User: What surface does this nanobody cover on its target, a DUF1840 domain-containing protein from unclassified Betaproteobacteria?

Target: MLVKFESPSSGPFITTQSVAEQLVKAMGKSDSLEGIIVSKEVKKTIQKLELKVRLEKNELEYSEKSKVKFSQRAFPLIKMLKRAELKNEFIFWREI

Starting nanobody: QVQLQESGGGLVQAGGSLRLSCAASGSLSSILSIDWDRQAPGKQRELVATINRGGFTWYADSVKGRFTISRDNAKNTVYLQMNSLKPEDTAVYYCNAVRFDRSRTMQQYWGQGTQVTVSS

The two are predicted to dock like this:
Amino acid sequence: MLVKFESPSSGPFITTQSVAEQLVKAMGKSDSLEGIIVSKEVKKTIQKLELKVRLEKNELEYSEKSKVKFSQRAFPLIKMLKRAELKNEFIFWREI
Amino acid sequence: QVQLQESGGGLVQAGGSLRLSCAASGSLSSILSIDWDRQAPGKQRELVATINRGGFTWYADSVKGRFTISRDNAKNTVYLQMNSLKPEDTAVYYCNAVRFDRSRTMQQYWGQGTQVTVSS
């Protein structure tokens, strides 16, 4: 199953349900199949994701090098959120 | 309430082209994205192409370079131009539209589908 993340001024980001679950949880939301980050929540959401990226960076000094990083999975979503912040827009996701 | 009507399907030989249309009964300005999905016999429905309100697009790997999605807001219509058709493209093609209502509830609308048959 796939999940599509969307915002009015960005191209869509489509990923697997398991990756979407990680991203949605890191954004502080519980429903990986459907949801929204309204414009006033966008800045805080960026901060949450970037904190997890920093924490991952510290852990990887001592862990397996072949593991796909959270930062790699999150990058398209962080980019979408930053554009939404600039444009005072929202983002949303849904199962497809 | 949004109603979607697909048209433009039919029978075509491999290598041929078809253009599908998805006409909306409501204004496209309230629609956040429109997808084309397809379902072949015995298979699950799959996302083929999407276009959002800002004009950004996405295509499934199986159709990249052959299919083009576009949007005409004046006509309230989304198109799927399908070139270099293969027998594997044979399916019922559906359009799907997404918007949020006043209570921020996600609303999805589906057309009835149009048959595309590609003969070898």

Advisor: It covers strands bearing the target's charged Lys4, Glu6 and Arg94 and hydrophobic Ile14, Ile36 and Phe92, plus loops including Ser7 to Gly11. All structures and outcomes here are computed predictions, untested by experiment. Numbering is sequential along each chain, not by an antibody scheme.

User: Consider p.Ile34Val with p.Thr105Lys. Do they raise, lower, or preserve binding?

Advisor: They raise predicted binding, and this mutant becomes the running best. Neither binder position, in CDR1 and CDR3 respectively, touches the target steadily before or after, and the binder's Gly54 loses a backbone hydrogen bond to target Pro8. The contacts do not explain the gain.

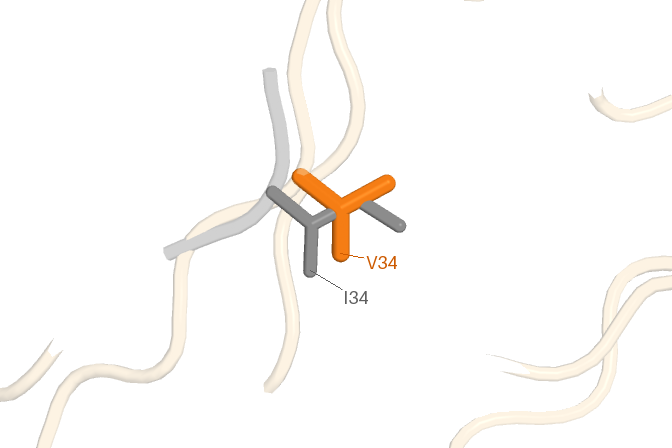
The p.Ile34Val site, old side chain gray and new orange, with no target residue (blue in close-ups) near enough to draw. The close-ups each come from a single predicted structure, whose polar contacts are dashed; the text goes by what most predictions agree on, which may be fewer bonds.

User: How do p.Phe56His and p.Arg104Phe change affinity?

Advisor: They probably leave it unchanged, by prediction, so the running best stays. In CDR2, histidine lies against target Ser9, Ser10 and Gly11 as phenylalanine does. CDR3 position 104 loses its contact with target Val38, which suggests that contact matters little.

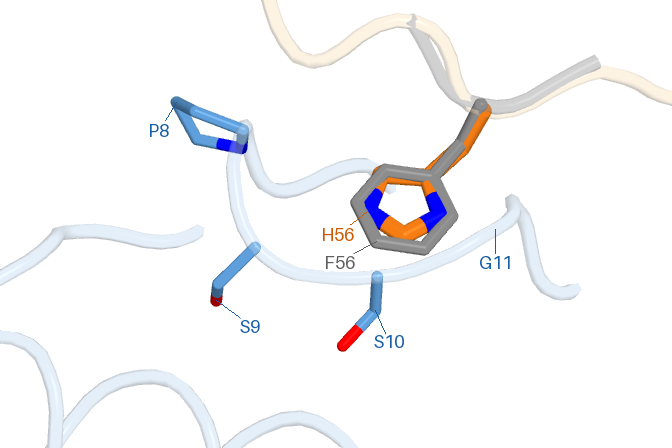
The p.Phe56His site with target Pro8 to Gly11.

User: Do p.Trp58Lys and p.Gln108Trp hurt binding?

Advisor: Yes, predicted binding suffers greatly. In the running best, CDR2's Trp58 rests on target Pro12 and Ile14, while CDR3's Gln108 grazes target Arg94. The mutant cannot be placed reliably. Losing an aromatic cover over hydrophobic residues is a plausible cause, though added bulk at 108 may contribute.

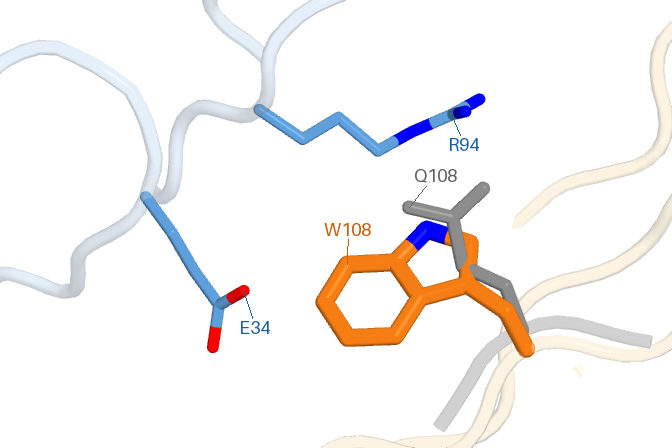
The p.Gln108Trp change overlaid on the earlier pose, with target Glu34 and Arg94.

User: Would p.Asn52Asp and p.Gln108Glu strengthen the grip?

Advisor: No, the modelled grip weakens sharply, with no dependable pose. CDR2's Asn52 normally hydrogen-bonds to the backbone of target Ser7 and Ser10. Aspartate lacks the amide's donor group, which may break that arrangement, but its effect cannot be separated from that of the new charge at 108.

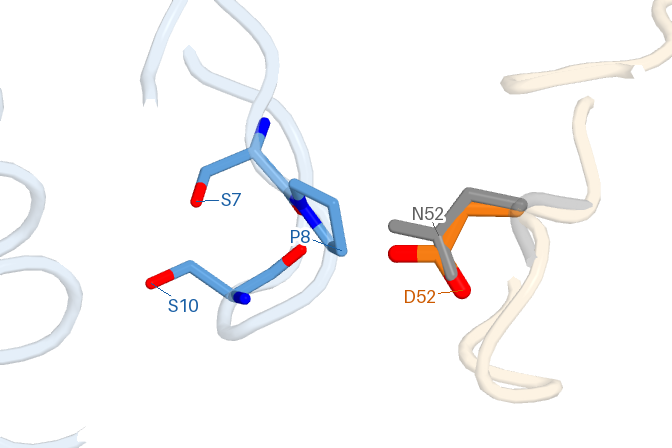
The p.Asn52Asp change overlaid on the earlier pose, with target Ser7, Pro8 and Ser10.

User: Imagine the running best with only p.Leu32Ser and p.Phe100Ser added. How would its affinity compare?

Advisor: Its predicted affinity is far lower, and its placement uncertain. CDR1's Leu32 sits against target Phe90 and Phe92, and CDR3's Phe100 against target Ile36 and Phe92. Two small polar serines probably cannot cover this hydrophobic patch.

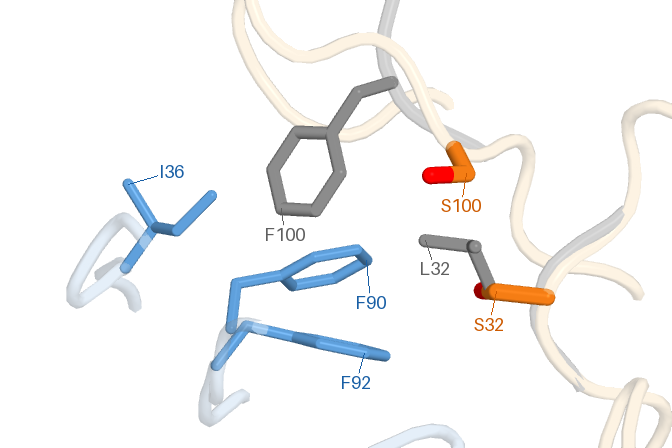
The p.Leu32Ser and p.Phe100Ser changes overlaid on the earlier pose, with target Ile36, Phe90 and Phe92.

User: Evaluate the effect of p.Gly54Ser and p.Ser103Arg on affinity.

Advisor: No discernible effect is predicted, and neither is kept. CDR2's Gly54 only brushes target Pro8, whereas serine hydrogen-bonds to its backbone. CDR3 position 103 makes no lasting contact either way. The new bond may simply replace one with water.

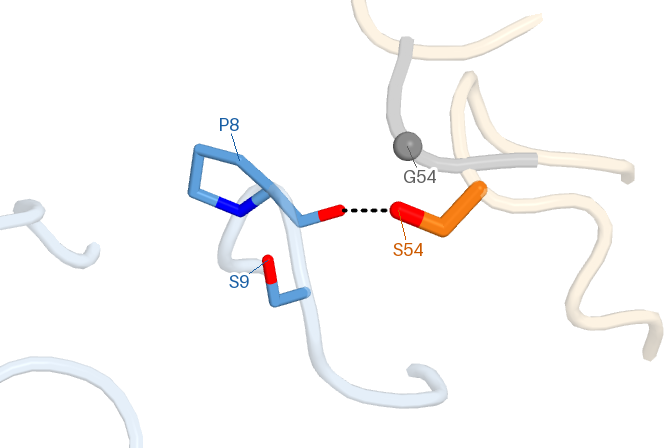
The p.Gly54Ser site with target Pro8 and Ser9.

User: Consider p.Gly54Asp with p.Met106Ala. Does binding rise, fall, or hold?

Advisor: Computed binding falls steeply, and the binder sits differently. Its Asp54 forms a salt bridge with target Lys29 but approaches the like-charged target Glu41. CDR3's Met106 lies against target Glu34 and Arg94, whereas alanine meets Phe92. Either the added charge or the lost bulk could disfavor the original pose.

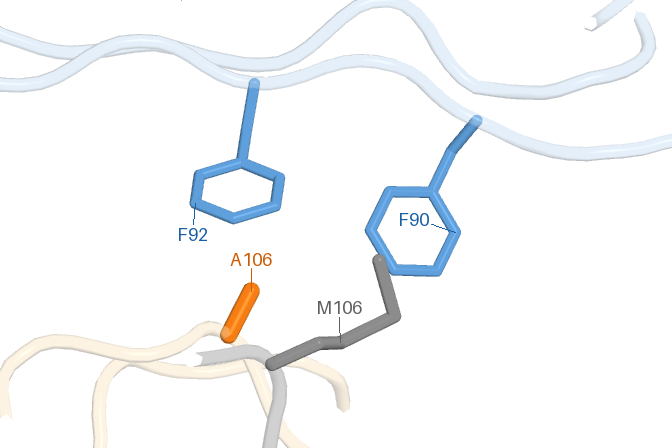
The p.Met106Ala site, old binder overlaid on the new pose, with target Phe90 and Phe92.

User: How do p.Leu32Phe and p.Phe100Ile change affinity?

Advisor: They lower predicted affinity. Both positions still touch target Phe92, but binder Phe32 trades Phe90 for Glu6, Ser7 and Pro8, while binder Ile100 trades Ile36 for Phe90. Despite extra packing elsewhere, binder Asn52 loses its bond to target Ser7. The larger ring at 32 may crowd that loop.

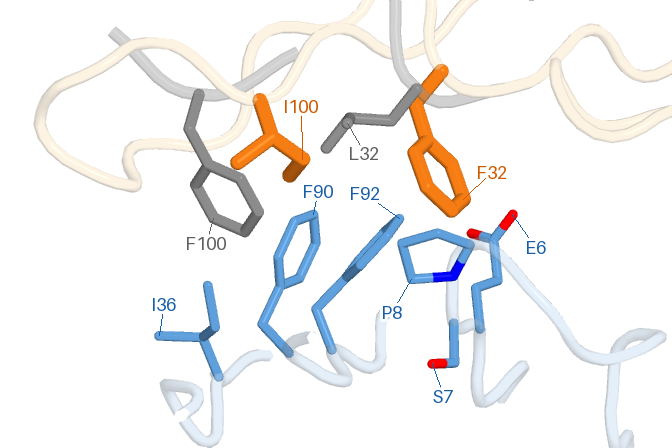
The p.Leu32Phe and p.Phe100Ile sites with target Glu6 to Pro8, Ile36, Phe90 and Phe92.

User: Do p.Leu32Arg and p.Thr50Ile hurt binding?

Advisor: Yes, the prediction is a severe loss, without a trustworthy pose. Arginine puts charge where leucine meets target Phe90 and Phe92, and isoleucine removes the hydroxyl from CDR2's Thr50, which hydrogen-bonds to target Lys4. Either mismatch could be responsible.

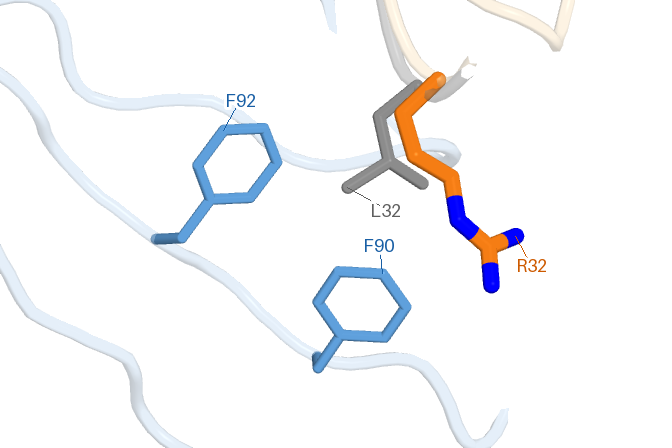
The p.Leu32Arg change overlaid on the earlier pose, with target Phe90 and Phe92.

User: Would p.Thr50Asp and p.Phe56Leu strengthen the grip?

Advisor: No, the expected grip is much weaker, and no reliable pose emerges. Aspartate near target Lys4 looks attractive, but binder Asp35 already pairs with that lysine, so another acid may be costly to bury. Leucine also replaces the ring lying along target Ser9 to Gly11, leaving the cause unresolved.

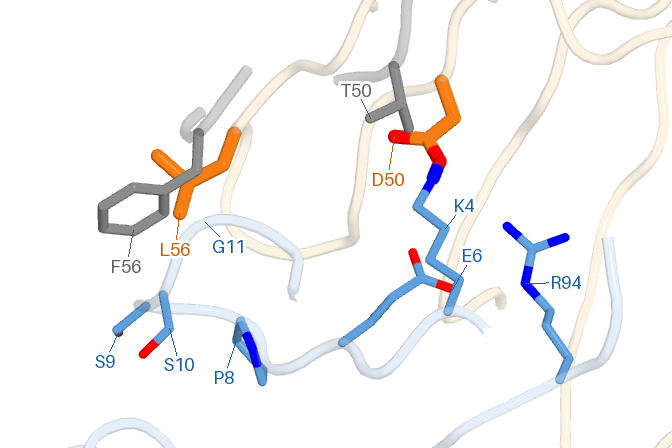
The p.Phe56Leu and p.Thr50Asp sites with target Lys4, Glu6, Pro8 to Gly11 and Arg94.

User: Imagine a mutant differing only by p.Leu32Val and p.Thr50Ser. How would its affinity compare?

Advisor: Predicted affinity is higher, and both changes join the running best. Valine still meets target Phe90 and Phe92, and serine keeps the hydrogen bond to target Lys4. The binder's Leu47 now reaches Lys4 and its Val98 reaches Phe92, although its Asp35 nears the like-charged target Glu6. Smaller side chains of similar chemistry may let the surfaces settle closer.

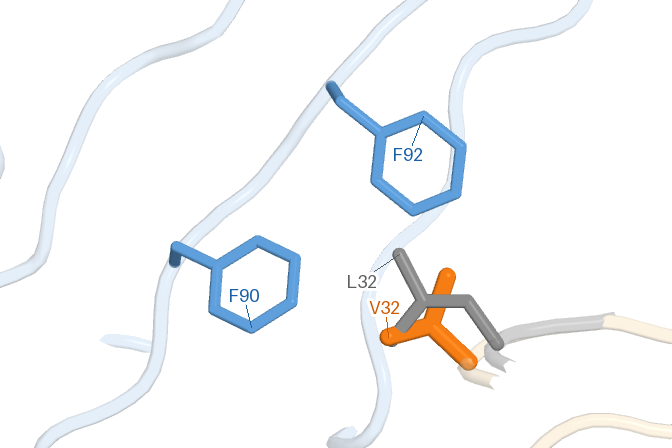
The p.Leu32Val site with target Phe90 and Phe92.

User: Evaluate the effect of p.Asn52Lys and p.Asn96Tyr.

Advisor: Computed affinity decreases greatly, and the binder has no convincing placement. Its Asn52 ordinarily bonds to the backbone of target Ser7 and Ser10, and CDR3's Asn96 to target Arg94. The larger replacements probably cannot reproduce those short polar links.

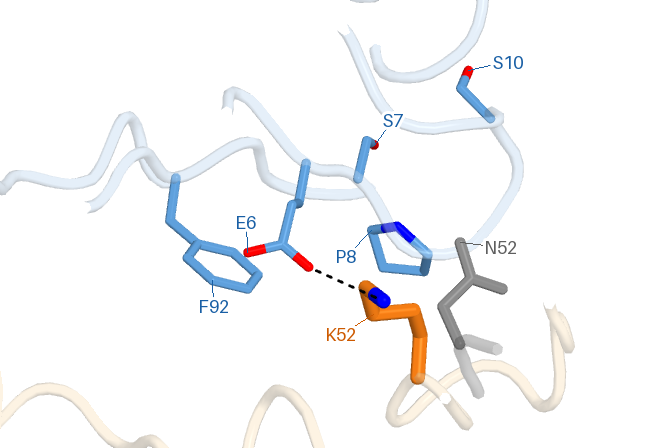
The p.Asn52Lys site with target Glu6, Ser7, Pro8, Ser10 and Phe92.

User: Consider p.Gly54Lys with p.Trp58Lys. Do they raise, lower, or preserve binding?

Advisor: They lower predicted binding substantially. Binder position 54 still just skims target Pro8, while Lys58 keeps target Pro12 but loses Ile14. Other contacts disappear too, including binder Arg53's salt bridge with target Glu89. Both mutants carrying p.Trp58Lys fare badly, which implicates it without isolating it.

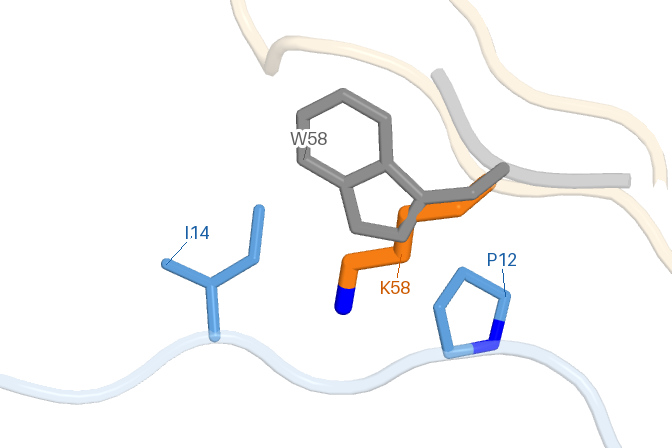
The p.Trp58Lys site with target Pro12 and Ile14.

User: How do p.Val32Ala and p.Phe100Trp change affinity?

Advisor: Modelled affinity drops. Both positions keep target Phe92 but lose Phe90, and tryptophan adds target Gly35. Binder Asn96 and Gln108 lose their hydrogen bonds to target Arg94. Alanine may be too short, or tryptophan bulky enough to displace CDR3.

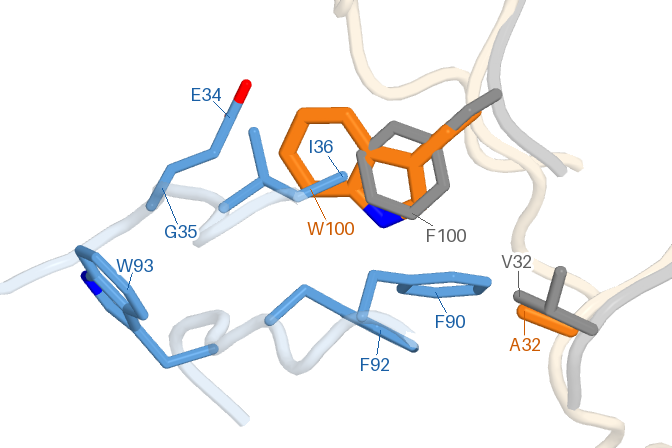
The p.Phe100Trp and p.Val32Ala sites with target Glu34 to Ile36, Phe90, Phe92 and Trp93.

User: Do p.Ser33Thr and p.Phe56Val hurt binding?

Advisor: No, they are predicted to help, and this mutant becomes the running best. In CDR1, threonine retains serine's hydrogen bond to target Glu6 but not the one to Arg94. Valine touches only Ser10 and Gly11 of the target loop, while target Pro8 gains packing from binder Asn52 and a backbone bond with binder Gly54. A closer CDR2 fit may outweigh losing binder Arg53's salt bridge.

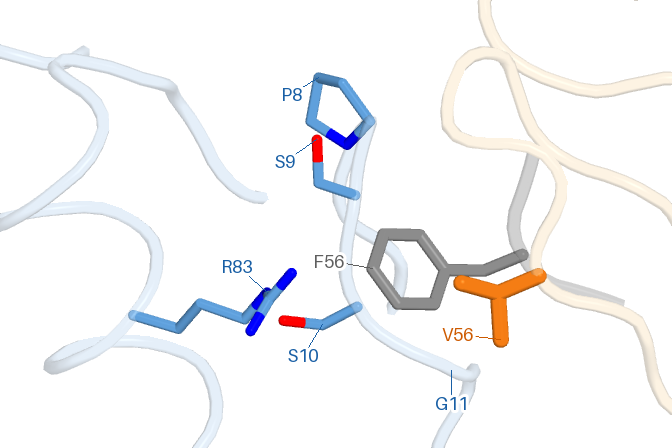
The p.Phe56Val site with target Pro8 to Gly11 and Arg83.

User: Would p.Asp35Gly and p.Val98Glu strengthen the grip?

Advisor: No, the predicted grip is far weaker. Glycine removes the salt bridges from CDR1's Asp35 to target Lys4 and Arg94. CDR3's Glu98 forms its own with Arg94, but gives up valine's contact with target Phe92 and approaches target Glu6. Binder Asn96 and Gln108 also lose their bonds to Arg94, so the new pairing apparently cannot replace the network.

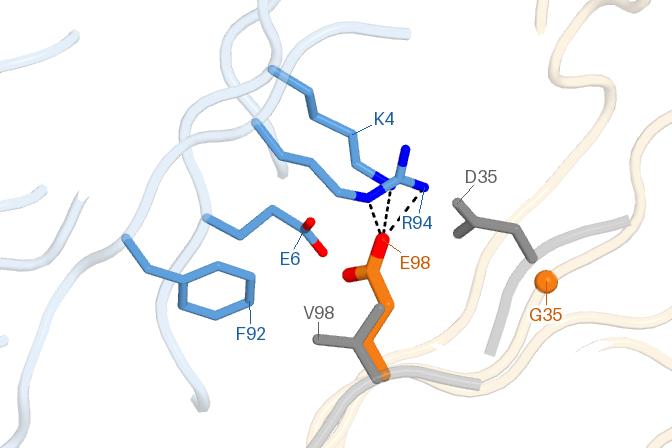
The p.Val98Glu and p.Asp35Gly sites with target Lys4, Glu6, Phe92 and Arg94.

User: Which design is best overall, and what does this target want?

Advisor: The best carries p.Leu32Val, p.Ser33Thr, p.Ile34Val, p.Thr50Ser, p.Phe56Val and p.Thr105Lys. It is predicted to be far better than the start, with a confidently modelled interface.

Final nanobody: QVQLQESGGGLVQAGGSLRLSCAASGSLSSIVTVDWDRQAPGKQRELVASINRGGVTWYADSVKGRFTISRDNAKNTVYLQMNSLKPEDTAVYYCNAVRFDRSRKMQQYWGQGTQVTVSS

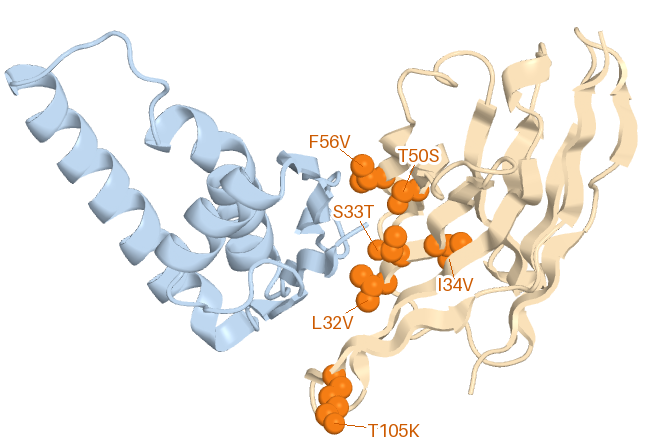
The final complex, target pale blue and binder pale orange, with side chains that differ from the start as orange spheres.

Because changes come in pairs, single-position preferences are inferences. The predictions favor well-sized hydrophobic groups: binder Val32, Val98 and Phe100 over the target patch of Ile36, Phe90 and Phe92, binder Trp58 on target Pro12 and Ile14, and binder Met106 against target Glu34 and Arg94.

For the target's charged residues, they favor a polar binder network: Asp35 bridging Lys4 and Arg94, small hydroxyl side chains at 33 and 50 for Glu6 and Lys4, and amides at 96 and 108 for Arg94. Along the target's Ser7 to Gly11 loop, they favor binder Asn52, glycine or serine at 54, and a compact valine at 56.

They disfavor polar or charged replacements on the hydrophobic patches, large size shifts at 32 and 100, new charges at 50 or 52, and removing Asp35.